# Binding an exposed strand on a guanylyltransferase

An exposed β-strand poses a double problem: a partner must meet its backbone hydrogen-bonding groups while fitting the polar and nonpolar side chains around it. Here the strand, flanked by helices and loops, belongs to a probable molybdenum cofactor guanylyltransferase from Paenibacillaceae.

Target sequence: MTVSGVILAGGRNTRMNGMNKALLRIQGATFIEQQVCRMRELCRSILVVTPEPALYTGLLANVQYVSDIYPGRGPLSGLHAAFRIVPTEYAWVVGCDYPAISAQAAEWMRRRAQEGDYDAVLPIAAGSHQMLHALYRPRRLLPVITERMRAGRHRLSGLLESCSWLGIAEEEWNRARIPLDFIRDVDTPGEYEALLNECAQASVWKEESNRGRSETQI

Starting minibinder, 65 residues: MELFPIEYDFQGPRARAAQRRFRRLLARLGVPFELLPDGRYRFRLSAAQLDAWSRFLDELNADRR

In silico complex, binder last:
Amino acid sequence: MTVSGVILAGGRNTRMNGMNKALLRIQGATFIEQQVCRMRELCRSILVVTPEPALYTGLLANVQYVSDIYPGRGPLSGLHAAFRIVPTEYAWVVGCDYPAISAQAAEWMRRRAQEGDYDAVLPIAAGSHQMLHALYRPRRLLPVITERMRAGRHRLSGLLESCSWLGIAEEEWNRARIPLDFIRDVDTPGEYEALLNECAQASVWKEESNRGRSETQI
Amino acid sequence: MELFPIEYDFQGPRARAAQRRFRRLLARLGVPFELLPDGRYRFRLSAAQLDAWSRFLDELNADRR
């Protein structure tokens, strides 16, 4: 297999009102459970970067856990921890606050990385570089990341200054017929509430359809 | 020699068989492990041992597809 899944579930961006974002629930499952399920579509190996693996005991099956060896230094240090052990040519990296990750998008990015020999491929959407739903080459990037961290350069976007990379704009995603739902992240209680409201509307519609099939549970 | 700490949690209907295969792998590599109270295995691998671990995971997860 050429792609490993990597979920970044450590650092300061994992909390919202004291809640671990990876454990926020939507449609009956946590964000991280759904992320693992989606990654299984493409990846045999899945790695969770977390200081607290015990939080996920009983929720996740057959994943690896590693700790960030430079805690508190942002997502670049999470990539460092993961890329030290990822054996595959590519890694699909997501932040734990992305509830709708896409294996279809990941495979598209992998193809583009191979075709153009890029170290990193990421979506350009919603006015930004989506570095926490992106495809990376671990063996190529590990020395770069290591040197940047040694130099005190912890900002994730700075990685793009030191590698070959491709940004995939909305027009290409649309031509490939890949829905852009995967770029949505949840950073605030209001964003989470909005997500829940959208899913509640879909569930009401789905529940009404299910009643016509004589089901007793959802 | 640098050692890479890893934790892994076996789940599902084949978990007992997978754990037996895992313990045999670590014994062949000469790698000690700790079984934590919540059922996770904790162990450390060298860079040379990561290839064997990766093959184990590929085989294990191929069987679960």

All structures and binding changes here are computed predictions, not observations. Each mutant is made from and compared with the baseline, the best design so far. Substitutions are always in the binder.

## The first strand and its neighbors

Q: The first mutant has P to I at position 5 and E to F at position 7. P5 grazes target Y65 and V66, while E7 packs against Y65 and hydrogen-bonds with it, backbone to backbone. Is this a weaker or stronger partner?

A: Far weaker, the model predicts, and the baseline stays. No reliable bound arrangement emerges. Strand pairing may be disturbed, but neither substitution can be singled out.

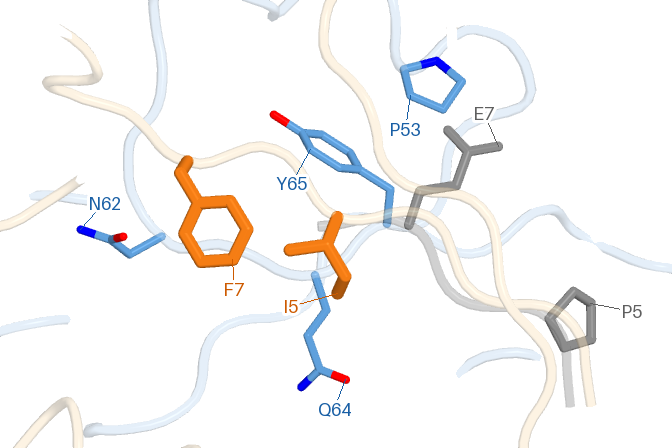
P to I at position 5 and E to F at position 7 are overlaid on the baseline pose, with old side chains gray, new ones orange and target P53, N62, Q64 and Y65 blue. Dashes in these pictures mark polar contacts in a single prediction; the text follows the consensus of the predictions, so the two can differ.

Q: Binder F4 rests against R84 and I85 on a target helix. Is predicted binding better after F to H at position 4, or not?

A: Not better; about unchanged, so F4 stays. Histidine touches the same residues, suggesting that a smaller, more polar ring suffices.

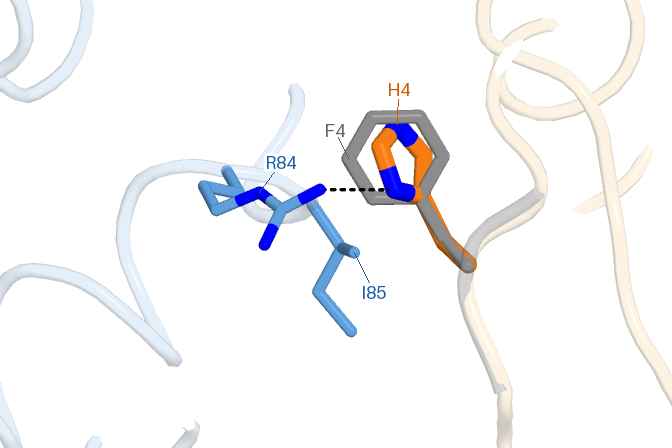
F to H at position 4 is shown beside target R84 and I85.

Q: Binder loop residue D38 and third-strand R40 hydrogen-bond to target T57. D38 also packs against it, while R40 covers target P53, A54 and Y65. Does D to L at position 38 with R to L at position 40 raise, lower or preserve predicted binding?

A: It lowers it, and neither is kept. L38 only brushes T57, while L40 packs against T57 and Y65. Leucine side chains cannot hydrogen-bond and reach less far than arginine, which may explain the loss.

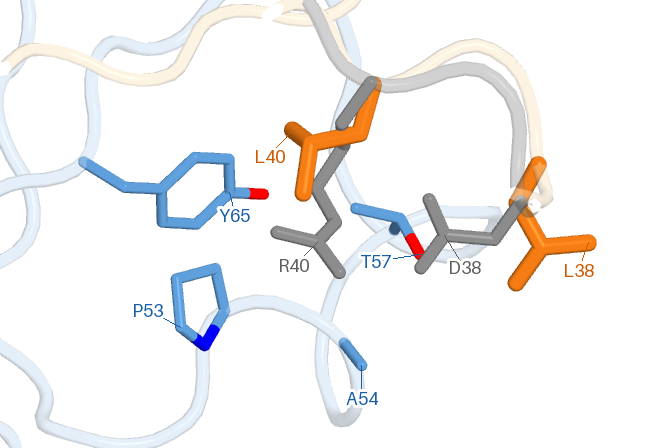
D to L at position 38 and R to L at position 40 appear with target P53, A54, T57 and Y65.

## The second helix, the tail and the paired strand

Q: Binder S54, in the second helix, touches target P87, and R64, in the tail, lies against target N62. Would binding be better or worse after S to P at position 54 and R to M at position 64?

A: Much worse, by prediction, and the baseline holds. The model cannot place the binder with confidence. Proline lacks a backbone NH and could distort the helix, although its effect is not isolated.

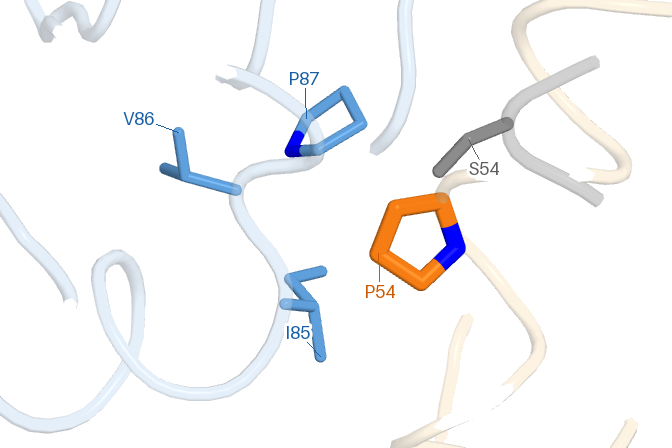
S to P at position 54 is shown near target I85, V86 and P87.

Q: Binder E7 pairs with target Y65, and A62, in the second helix, skims target R44. Is the mutant with E to D at position 7 and A to F at position 62 a weaker or stronger partner?

A: Far weaker, it appears from the model, so neither is kept. With no dependable complex, contacts cannot explain the loss.

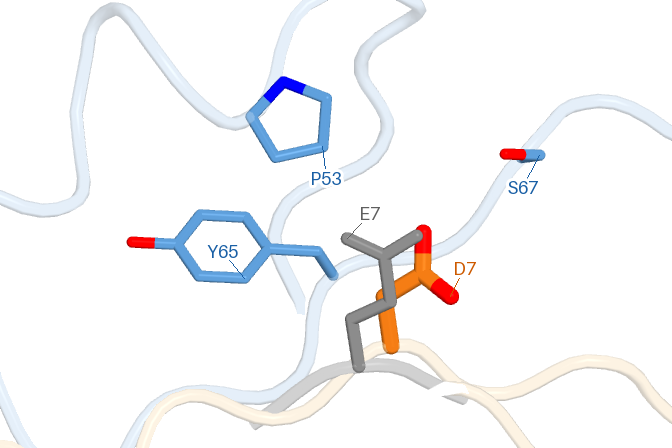
E to D at position 7 is shown near target P53, Y65 and S67.

Q: E to D at position 7 now comes with R to E at position 64, changing the residues that meet target Y65 and N62, respectively. Is predicted binding better, or not?

A: It is worse, and the baseline stays. D7 retains the backbone pairing and packing with Y65, and E64 hydrogen-bonds to N62, but binder R40 loses its packing against Y65, a possible cause. Since D7 permits a bound pose here, suspicion for the previous mutant leans toward F62.

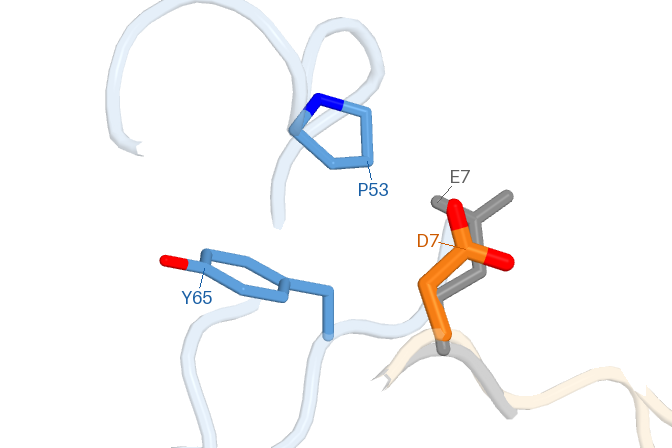
E to D at position 7 appears with target P53 and Y65.

Q: Binder L50, in the second helix, leans on target I85, while A62 hardly reaches target R44. Does L to M at position 50 with A to Y at position 62 raise, lower or preserve predicted binding?

A: It lowers it sharply, and both are dropped. No trustworthy pose is found. Both mutants with an aromatic residue at position 62 fare this way, hinting that bulk is unwelcome there, though each carries another substitution.

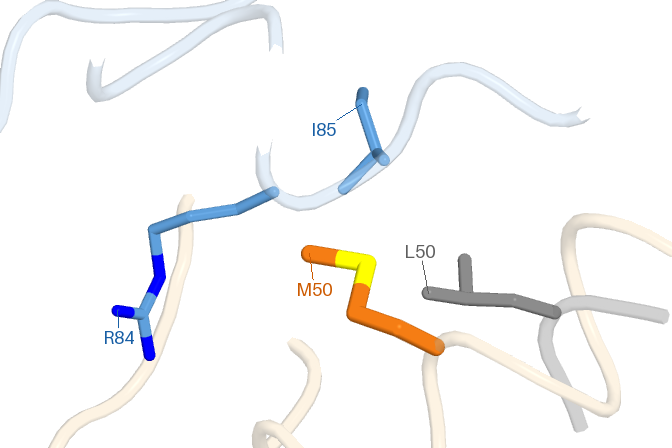
L to M at position 50 is shown beside target R84 and I85.

Q: The binder's terminal R65 lightly touches the target's R40. Would binding be better or worse after R to E at position 65?

A: Neither; it is expected to be similar, and R65 stays. E65 forms a salt bridge with target R44. At a presumably mobile chain end, competition from water may cancel the benefit.

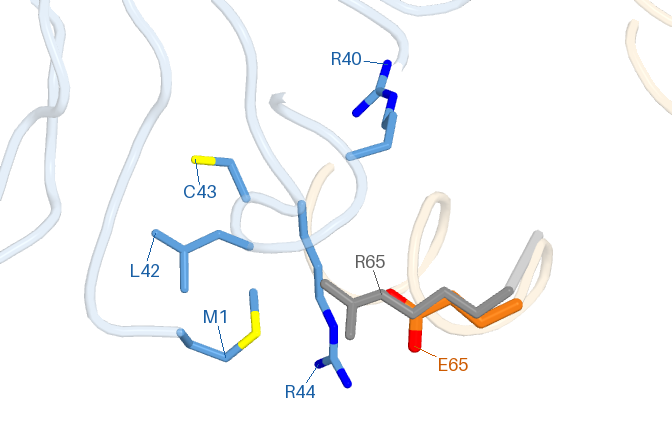
R to E at position 65 appears with target residues including R40 and R44.

## Along the first strand

Q: Binder F4 contacts target R84 and I85, and the backbone of D9 pairs with that of target N62. Is the mutant with F to L at position 4 and D to N at position 9 a weaker or stronger partner?

A: Stronger, the model predicts, and it becomes the baseline. L4 keeps the same packing partners. N9 preserves the pairing and adds a hydrogen bond to the backbone of target L60. Unlike charged aspartate, asparagine can donate to a carbonyl. That is a plausible source of the gain, but leucine may contribute too.

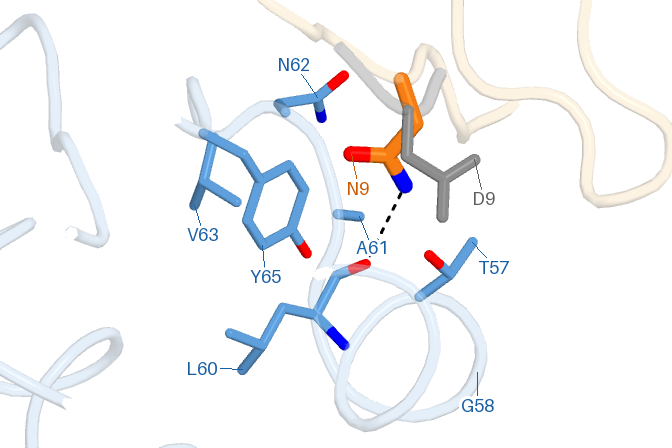
D to N at position 9 is shown among target residues including L60, A61 and N62.

Q: Binder Y8 lies along target N62, V63 and Q64. Is predicted binding better after Y to R at position 8, or not?

A: It is far worse, so Y8 stays. The binder has no convincing placement. A flexible, charged chain probably cannot replace the flat ring against this strand.

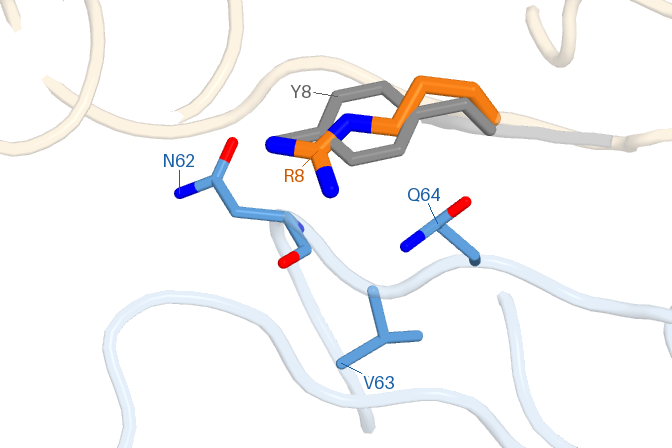
Y to R at position 8 is overlaid on the baseline pose beside target N62, V63 and Q64.

Q: Binder I6 packs against target I85, and loop residue D38 touches and hydrogen-bonds to target T57. Does I to M at position 6 with D to L at position 38 raise, lower or preserve predicted binding?

A: It lowers it, and the baseline holds. M6 still meets I85, but L38 only grazes target T57 and G58, and binder R40 no longer packs against target Y65. These losses may outweigh the first strand's new packing with target P53 and hydrogen bonds to the backbone of target N62 and V63. Either substitution could be responsible.

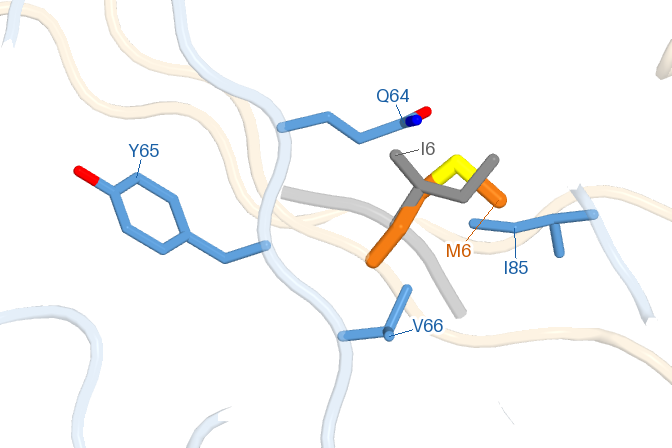
I to M at position 6 appears with target Q64, Y65, V66 and I85.

Q: Binder P5 makes only glancing contact with target Y65 and V66. Would binding be better or worse after P to L at position 5?

A: Neither; the prediction is similar, and P5 stays. Leucine remains just as peripheral, and relief of a like-charge approach between binder R65 and target R44 brings no evident gain. This tolerance points tentatively to F7 as the first mutant's problem, though leucine is not isoleucine.

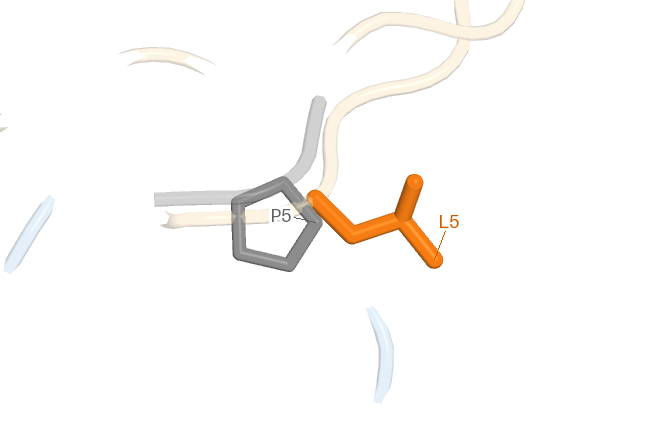
P to L at position 5 is shown with no target residue close enough to draw.

Q: Binder I6 sits against target I85. Is the mutant with only I to M at position 6 a weaker or stronger partner?

A: Weaker, as computed, so I6 stays. M6 still touches I85, and binder Q11 gains a hydrogen bond to the backbone of target L60, so the contacts do not explain the loss. Branched isoleucine may support the strand and fit more snugly than flexible methionine.

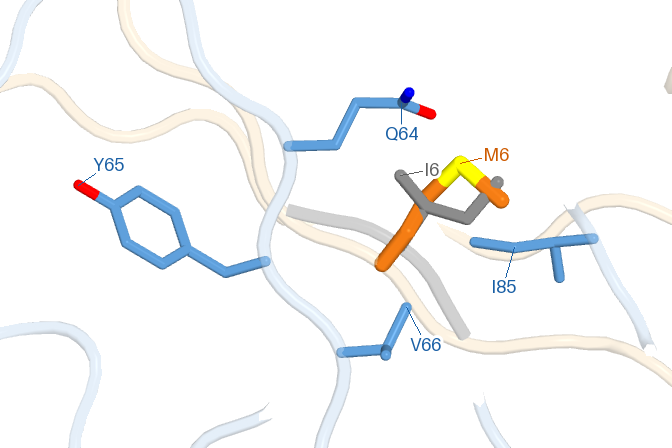
I to M at position 6 is shown near target Q64, Y65, V66 and I85.

Q: Another mutant alters the same contact with target I85, through I to Y at position 6. Is predicted binding better, or not?

A: It is much worse, and I6 again stays. No reliable complex is obtained. The ring may be too large; together with methionine, it suggests that shape matters here beyond nonpolar surface alone.

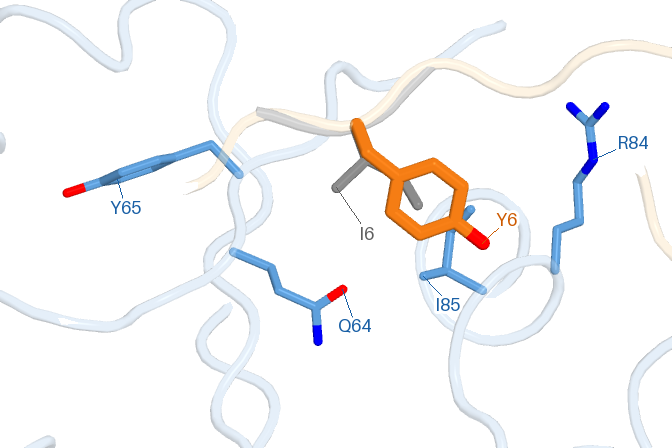
I to Y at position 6 is overlaid on the baseline pose near target Q64, Y65, R84 and I85.

## The flanks of the target strand

Q: Binder S54 touches P87 in a target loop. Does S to Q at position 54 raise, lower or preserve predicted binding?

A: It raises it, and Q54 joins the baseline. Glutamine hydrogen-bonds to target S45 and packs against P87 and T88. Binder L50 also gains contact with P87, and binder L57 with S45. The longer, helix-friendly side chain probably spans a gap that serine cannot.

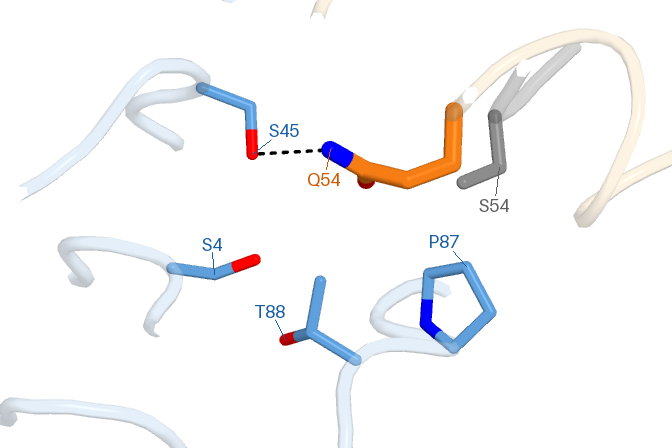
S to Q at position 54 appears with target S4, S45, P87 and T88.

Q: Binder N9 hydrogen-bonds to the target backbone at L60 and N62. Would binding be better or worse after N to Y at position 9?

A: Far worse, the model indicates, so N9 stays. Tyrosine trades those bonds for packing against target T57 and G58. Binder R40 gains a hydrogen bond to T57, but binder Q11 loses its bond to that residue's backbone, and binder L50 and Q54 lose packing with target P87 and T88, respectively. The ring seems to unsettle the pairing and shift the wider interface.

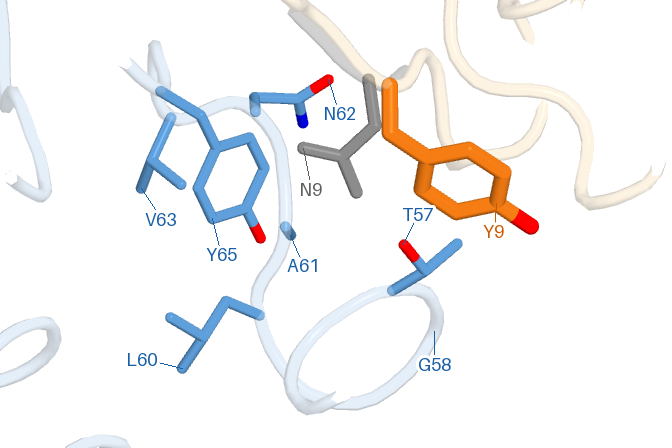
N to Y at position 9 is shown among target residues including T57, G58, L60 and N62.

Q: Binder L57, in the second helix, rests on target S45 and Q64. Is the mutant with L to D at position 57 a weaker or stronger partner?

A: Apparently neither, by prediction, and L57 stays. D57 hydrogen-bonds to Q64. Binder Q54 exchanges its contacts with target S45 and T88 for hydrogen bonds to target Q64 and the I85 backbone. Binder N9 gains a bond to the target's T57 backbone, while binder L50 leaves target P87. Polar gains may offset the lost packing.

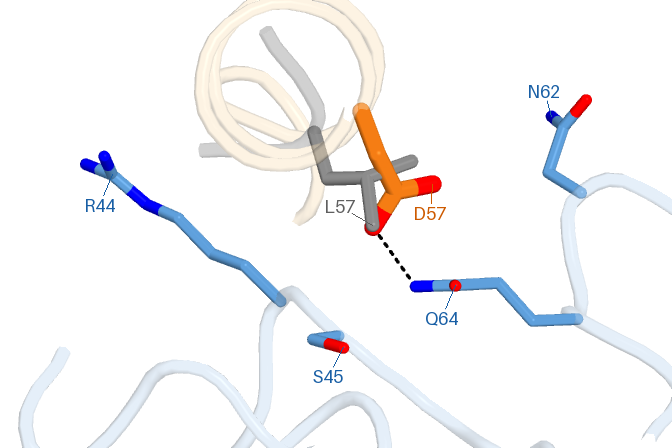
L to D at position 57 appears with target R44, S45, N62 and Q64.

## The whole interface

The best design carries F to L at position 4, D to N at position 9 and S to Q at position 54. It is predicted to bind far better than the start, with a confidently modelled interface.

Final sequence: MELLPIEYNFQGPRARAAQRRFRRLLARLGVPFELLPDGRYRFRLSAAQLDAWQRFLDELNADRR

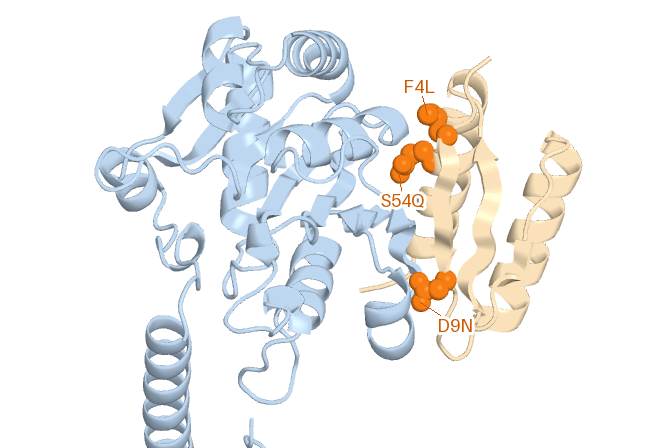
The final complex shows the target in pale blue, the binder in pale orange and side chains that differ from the start as orange spheres.

The predictions favor a binder strand whose backbone pairs with target Y65 and N62 through positions 7 and 9. They prefer branched isoleucine at position 6 against target I85, tyrosine at 8 along the target strand, and a small amide at 9 that reaches the target's L60 backbone. Position 4 accepts several side chains against target R84 and I85.

On the flanks, they favor glutamine at position 54, reaching target S45, P87 and T88, and keeping the binder's polar D38 and R40 near target T57. Positions 5, 57 and 65 tolerate the single substitutions tried, without benefit.

The predictions argue against methionine or tyrosine at position 6, arginine at 8 and tyrosine at 9. Replacing E7 in the binder, or placing proline at 54 or an aromatic at 62, also looks risky, though that evidence comes only from paired substitutions.